Substitutions in a minibinder against a Chitinophaga HPt domain-containing protein

The site on this HPt domain-containing protein from Chitinophaga posed a problem of mixed chemistry. Its helices present leucines and phenylalanines among acidic, basic and hydroxyl-bearing side chains, so a binder must cover nonpolar surface without stranding polar groups away from water. Nothing was tested at the bench: all structures and effects on binding were model predictions.

Target sequence: MNHEPVFEFSEHFDGEFLRQLFDGNLEHVIALFEDLYQTIPELLRAIRDDMASADWINAATKVHQLKSTVKFILKSNHPEELRRMEHQLYHIIQPLPLSDTPTISREASNIIADFHRIHLEILAARQFVLAEINRMRIYLSHPQRRH

Starting minibinder, 94 residues: ELEEFEAELGFNKEIFKKIKKSAENGDSEFKVTITDDGTTFTVYIKAKDGKLILESENGDTSPLLLPFLIDDDDDDFIYFFHFLILILFRRSRR

Backbone model:
């Protein structure tokens, strides 16, 4: 019948999951990817701002959301790193710690430094999302592929 | 028959489990009212052929197809699913 190749997602993405989720409708995948492309930097900045204001509870909540988003879209080891960071943030939040200020400051500084690295790595990986949007649009540019 | 659910603090594991159980028992359409940050909105969920289809009131921002085989104890999936619901609804309101 039709001898044109099926669109194949790049190795940065779980293509089997994405095809199942959208029943092969690439226009819907593009819509999701466009929203994620815009939303990821906002989430990253919100986490940074929470950490800067020592709002560790809100930071942990948003780190969990970032982990969940990356886990199901991108193939990377960032979900494990973000899981560990989420646990570290909850350790800072302990209700009645008899911790001294230098110890808490060192833990917070380490978490902030780790997040800064992850932030940059996820922004770099975000370019794979943009590239994939362009690949899907090029694939769909053939009129018979848009059905 | 339309089943209604309320999610006062966003979509959660309990609601997802109830939807899956009802769909396995033959129910095909669900209405979920979600309150997020003081704003209330509605998502319609349809079960068909072992999948869940998410629809908004304002257009075809689309059916999303979710297989029933996803582990409903996976907190990361439930957070991702809640995030998908928010994306769908916000696009529909724009």
């Amino acid at each position: 019948m039709n001898h044109e190749p099926v669109f194949e997602f790049s190795e940065h993405f779980d293509g089997e999951f994405l095809r199942q989720l959208f029943d092969g409708n690439l226009e819907h995948v593009i819509a999701l990817f466009e929203d994620l492309y815009q939303t990821i930097p906002e989430l990253l900045r919100a986490i940074r701002d929470d950490m800067a204001s020592a709002d560790w509870i809100n930071a942990a909540t948003k780190v969990h959301q970032l982990k969940s988003t990356v886990k199901f879209i991108l193939k990377s080891n960032h979900p494990e790193e973000l899981r560990r960071m989420e646990h570290q943030l909850y350790h800072i939040i302990q209700p009645l710690p008899l911790s001294d200020t230098p110890t808490i400051s060192r833990e917070a500084s380490n978490i902030i430094a780790d997040f800064h690295r992850i932030h940059l790595e996820i922004l770099a990986a975000r370019q794979f999302v943009l590239a994939e949007i362009n690949r899907m649009r090029i694939y769909l540019s053939h009129p018979q592929r848009r059905h | 028959e339309l089943e209604e659910f309320e999610a006062e603090l966003g979509f959660n594991k309990e609601i997802f489990k109830k939807i899956k159980k009802s769909a396995e028992n033959g129910d095909s359409e669900f209405k979920v009212t979600i309150t997020d940050d003081g704003t209330t909105f509605t998502v319609y969920i349809k079960a068909k052929d072992g999948k869940l289809i998410l629809e908004s009131e304002n257009g075809d921002t689309s059916p999303l197809l979710l297989p029933f085989l996803i582990d409903d104890d996976d907190d990361d999936f439930i957070y991702f699913f809640h995030f998908l619901i928010l994306i769908l609804f916000r696009r529909s309101r724009r």

The starting design met the target mainly through strand 5 and helix 3. Each mutant was made from the running best and compared with it. Target residues are labelled as such below, and all others belong to the binder.

D71→K, in helix 2, left the ranking about the same and was not kept. Neither side chain made a lasting contact with the target, which probably explains why reversing the charge mattered so little. New packing by P67 and L84 brought no net benefit.

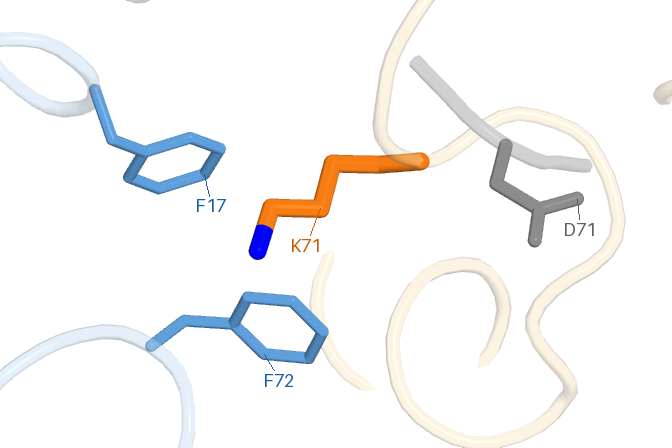
D71→K with target F17 and F72, the old binder laid onto the new pose; the old side chain is gray, the new one orange and target residues blue. Each close-up shows one of several predicted models, with close polar atoms joined by dashes; a bond that most other predictions lack is treated as absent in the text.

L65→N + F83→R ranked far higher and became the running best. In strand 5, N65 preserved the main-chain hydrogen bond with target L21 and traded leucine's packing against target D23 for a hydrogen bond to the backbone of target Q20. In helix 3, F83 had rested against target L36, T39 and Q65, whereas R83 formed a salt bridge with target D35. F80, L84 and I87 also gained nonpolar contacts, while L66 lost one. Both substitutions gave a polar group on the target a partner, a plausible source of the gain, although their shares could not be separated.

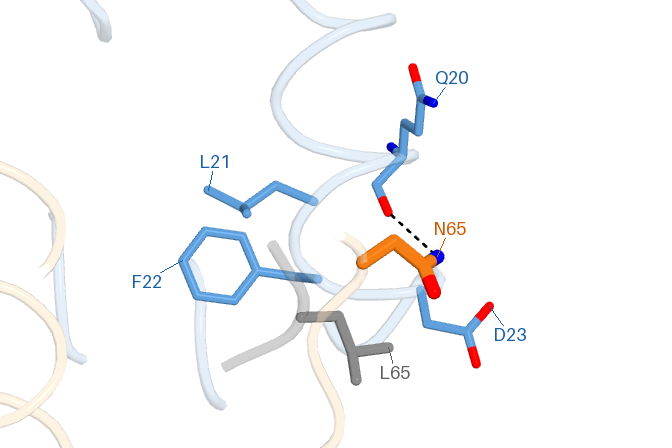
L65→N with target Q20, L21, F22 and D23.

D76→I, in helix 3, was computed to be strongly unfavorable and was discarded. The aspartate had formed salt bridges with target K67 and K71, hydrogen-bonded to target S68 and lain against target F72. Isoleucine can make none of those polar bonds, which suggests a cause, but the mutant could not be placed reliably on the target.

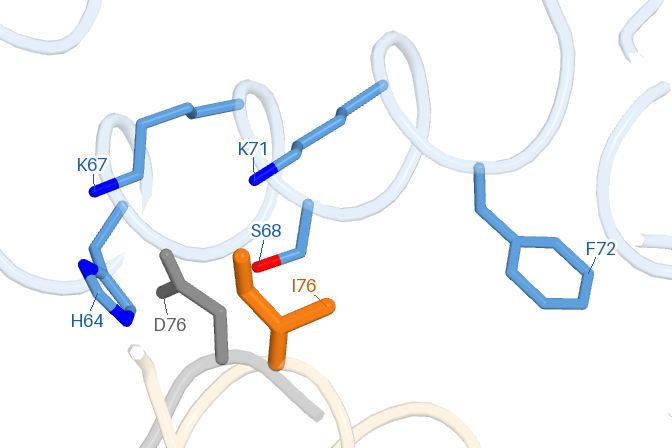
D76→I with target H64, K67, S68, K71 and F72.

For Y79→H + R90→K, both in helix 3, the predicted effect was neutral, and the running best stood. Y79 had leaned on target Q65 and S68, while H79 only grazed target H64 and S68. K90 did not maintain the arginine's salt bridge with target D35, and D76 lost its hydrogen bond to target S68. These interactions may have been minor, or offset by a new salt bridge between R91 and target E34.

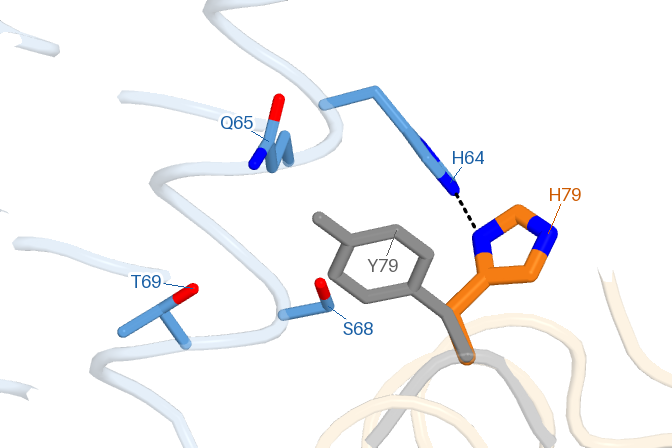
Y79→H with target H64, Q65, S68 and T69.

P63→T, in strand 5, ranked higher and was carried forward. Proline had brushed target L21, F22 and H28, and threonine sat just as loosely by target L21, F22 and D23, so the contacts did not explain the gain. Threonine generally suits a strand better and restores the backbone NH that proline lacks, which may have helped.

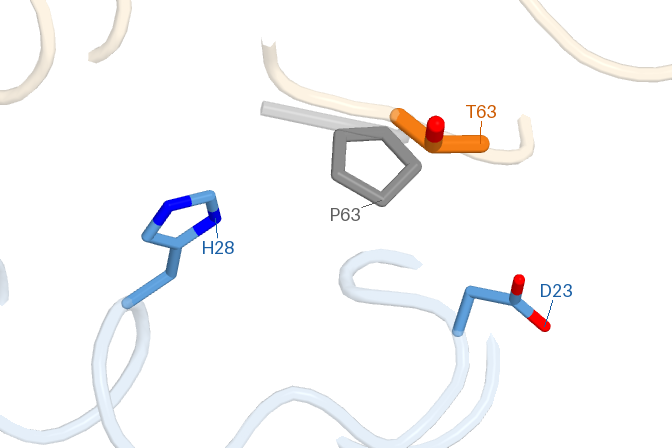
P63→T with target D23 and H28.

The predicted effect of P67→D + I87→D was strongly negative, and neither was retained. P67, in helix 2, had contacted target F17 and Q20, and I87, in helix 3, had covered target A31, L32 and D35. No dependable binding arrangement emerged for the mutant. Burying carboxylates against nonpolar surface, one of them beside acidic target D35, was probably costly, though either substitution could have dominated.

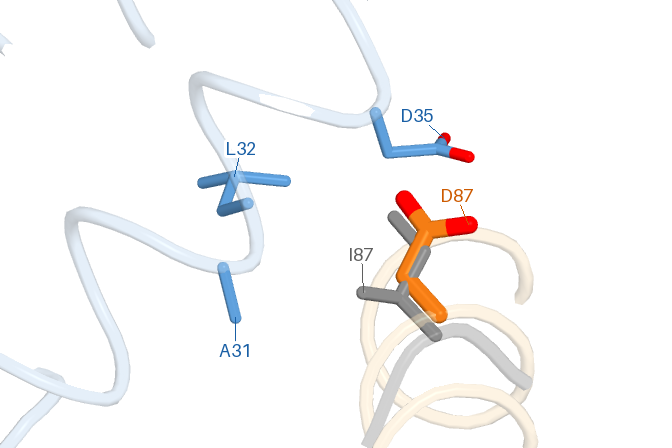
I87→D with target A31, L32 and D35.

Y79→F + F80→L ranked far lower and was set aside. In helix 3, F80 had reached into a hydrophobic patch of target L21, L32, F72 and I73, of which the smaller leucine touched only target L21 and F72. Without its hydroxyl, residue 79 shifted from target Q65 and S68 to target S68 and T69. P67, I87 and L88 lost contacts too. Poorer filling of the patch was a likely cause, but the pair did not isolate it.

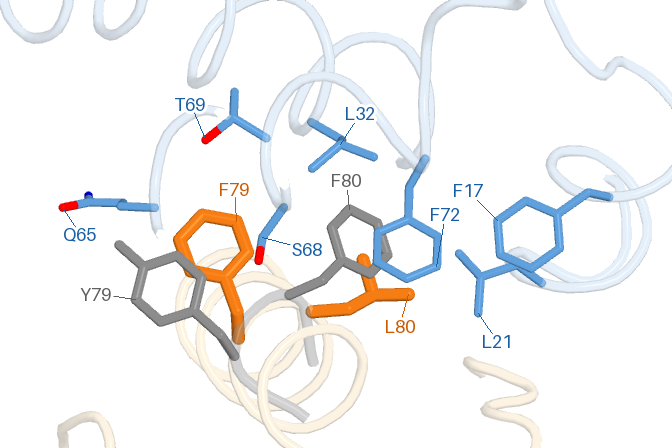
Y79→F + F80→L with target F17, L21, L32, Q65, S68, T69 and F72.

F80→I was computed to be strongly unfavorable, so phenylalanine stayed. Isoleucine held on to target L32 and F72 but no longer reached target L21 or I73, and D76 lost its packing against target K71. This single substitution showed that hydrophobicity alone was insufficient in the model. The broad aromatic ring apparently spanned the patch as a shorter, branched side chain could not.

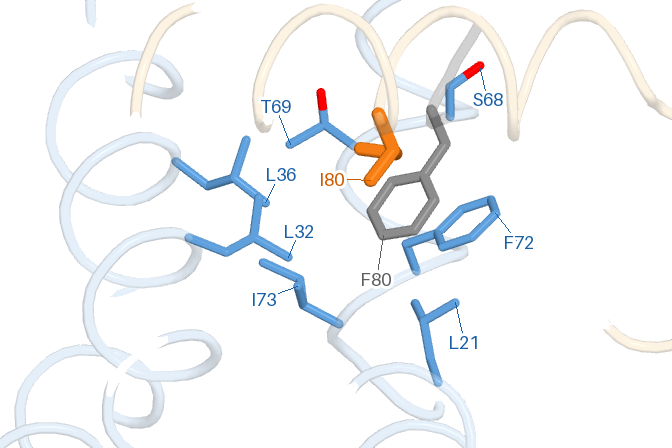
F80→I with target L21, L32, L36, S68, T69, F72 and I73.

D76→A + Y79→E ranked lower and was dropped. Alanine still touched target S68 and F72, but the aspartate's salt bridges and hydrogen bond were gone. E79 retained contact with target S68 and lost target Q65. Removing the partner of the target lysines probably contributed to the decline, which came despite a new hydrogen bond from R83 to target T69.

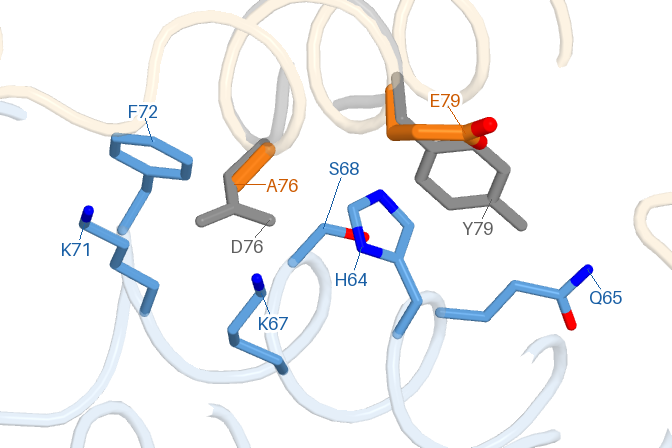
D76→A + Y79→E with target H64, Q65, K67, S68, K71 and F72.

I15→G + F68→A had a positive predicted effect and became the running best. These positions, in helices 1 and 2 respectively, had no persistent contact with the target before or after, so the interface offered no explanation. Removing bulk may have changed how the binder's own helices settled.

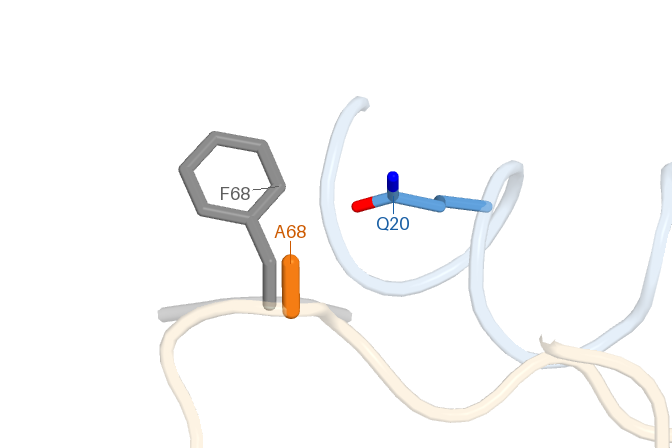
F68→A with target Q20.

With D76→M + Y79→F the design ranked far lower, and the pair was rejected. Methionine lay against target K67, S68, K71 and F72, just as aspartate had, and made a backbone hydrogen bond to target S68, but it formed no salt bridges. F79 lost target Q65 and merely skimmed target S68. Because the packing at 76 survived, the missing charge was a reasonable suspect, although Y79→F could also have contributed.

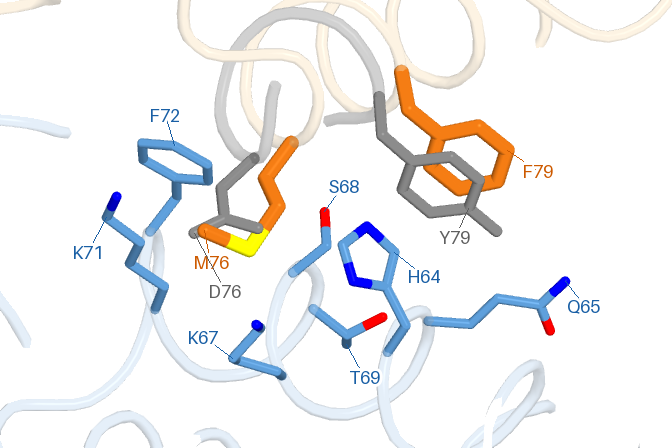
D76→M + Y79→F with target H64, Q65, K67, S68, T69, K71 and F72.

D76→H + R83→N had a large negative predicted effect and was not adopted. Of the aspartate's interactions, histidine kept only packing against target K67. The short, neutral N83 made glancing contact with target T69, in place of arginine's salt bridge with target D35 and hydrogen bond to target T39. R90 also parted from target D35. Helix 3 thus lost charge pairing in separate places, which probably accounted for the fall.

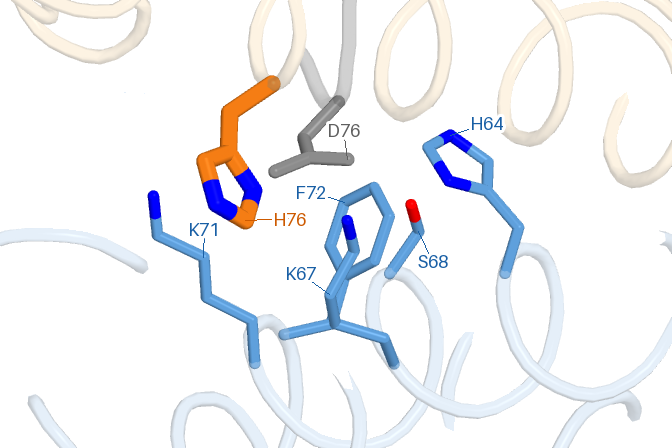
D76→H with target H64, K67, S68, K71 and F72.

D71→K + Y79→M ranked about level with the running best, which remained unchanged. Residue 71 again had no stable partner on the target. Methionine preserved tyrosine's contacts with target Q65 and S68 and added target H64, while D76 lost its hydrogen bond to target S68. Neither that bond nor an aromatic ring at 79 appeared essential.

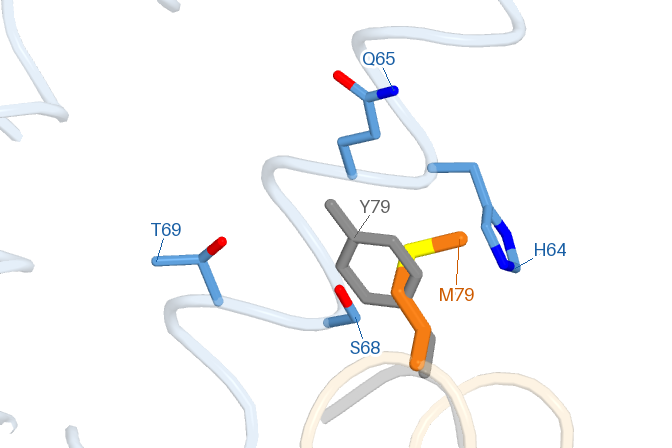
Y79→M with target H64, Q65, S68 and T69.

D72→L + D76→I was computed to be highly unfavorable and was abandoned. In the loop before helix 3, D72 had made no sustained target contact, whereas L72 reached target F17 and F72. I76 touched only target F72, giving up the aspartate's polar bonds, and N65 lost its hydrogen bonds to target Q20 and D23. Since D76→I alone had ranked far lower, it was the likelier cause.

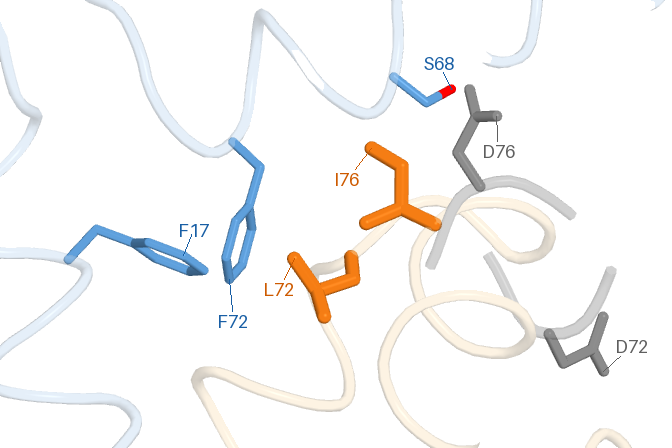
D72→L + D76→I with target F17, S68 and F72, the old binder laid onto the new pose.

S62→I + D72→L was computed to be favorable and became the running best. In strand 5, serine's hydrogen bond to target H28 gave way to isoleucine packing against that residue, and L72 again covered target F17 and F72. The binder shifted on the target. T63 gained a backbone hydrogen bond to target H28, N65 packed against target L21 and A68 met target Q20. In exchange, N65 lost its bond to target Q20, P67 left target F17 and D76 lost its salt bridge with target K67. Added nonpolar burial plausibly outweighed these losses, though neither substitution was tried alone.

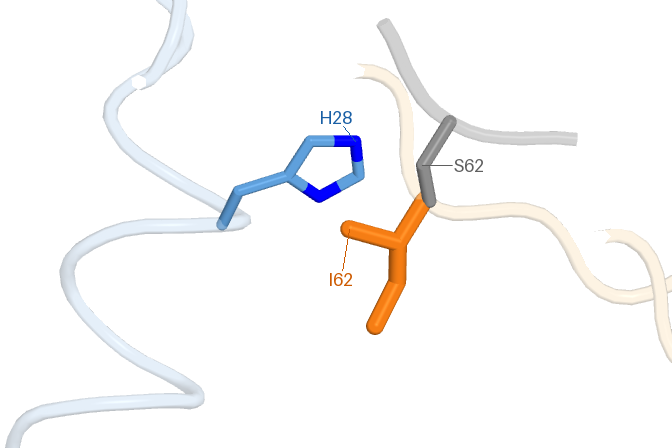
S62→I with target H28.

On this background D71→K had no appreciable predicted effect and was not kept. As before, neither aspartate nor lysine engaged the target steadily, consistent with a position that remained outside the interface after the shift.

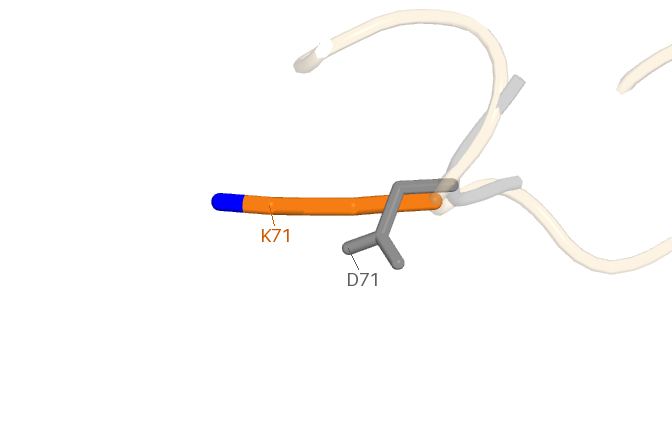
D71→K, with no target residue near enough to be drawn.

The best design overall carried I15→G + S62→I + P63→T + L65→N + F68→A + D72→L + F83→R. It ranked far higher than the start, and its interface was predicted with confidence.

Final sequence: ELEEFEAELGFNKEGFKKIKKSAENGDSEFKVTITDDGTTFTVYIKAKDGKLILESENGDTITLNLPALIDLDDDDFIYFFHRLILILFRRSRR

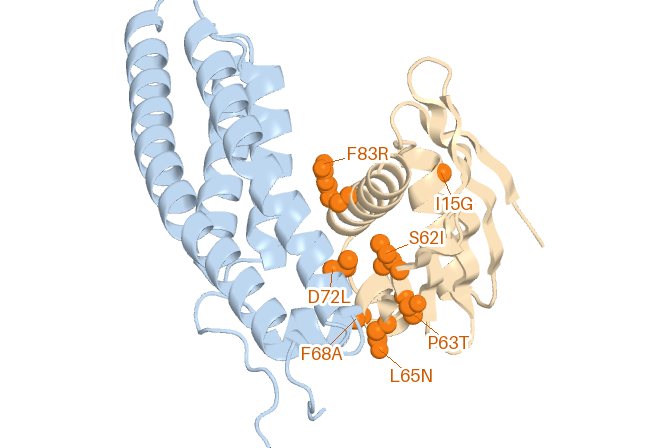
The whole final complex, with the target pale blue, the binder pale orange and side chains that differ from the start as orange spheres.

For this target, the predictions favored a hydrophobic center flanked by complementary charges, carried largely on helix 3. That meant phenylalanine at 80, which ended up against target L21, F22, L32 and F72, and aspartate at 76 beside target K71 and S68. Single substitutions supported both choices. Evidence from paired substitutions also favored arginine at 83, reaching target D35 and T39, and a nonpolar residue at 87 over target A31.

Around this center, the preferred design had leucine at 72 on target F17 and F72, isoleucine at 62 and threonine at 63 by target H28, and asparagine at 65 bonding with target L21 and D23. Of these, only the threonine was assessed alone. Small residues at 15 and 68 helped as a pair, for unclear reasons. Position 71 accepted either charge, and position 79 tolerated histidine or methionine in the pairs tried. The predictions argued against removing the charge at 76, replacing the ring at 80 with a branched aliphatic side chain, and placing acids together at 67 and 87, against largely nonpolar target surface.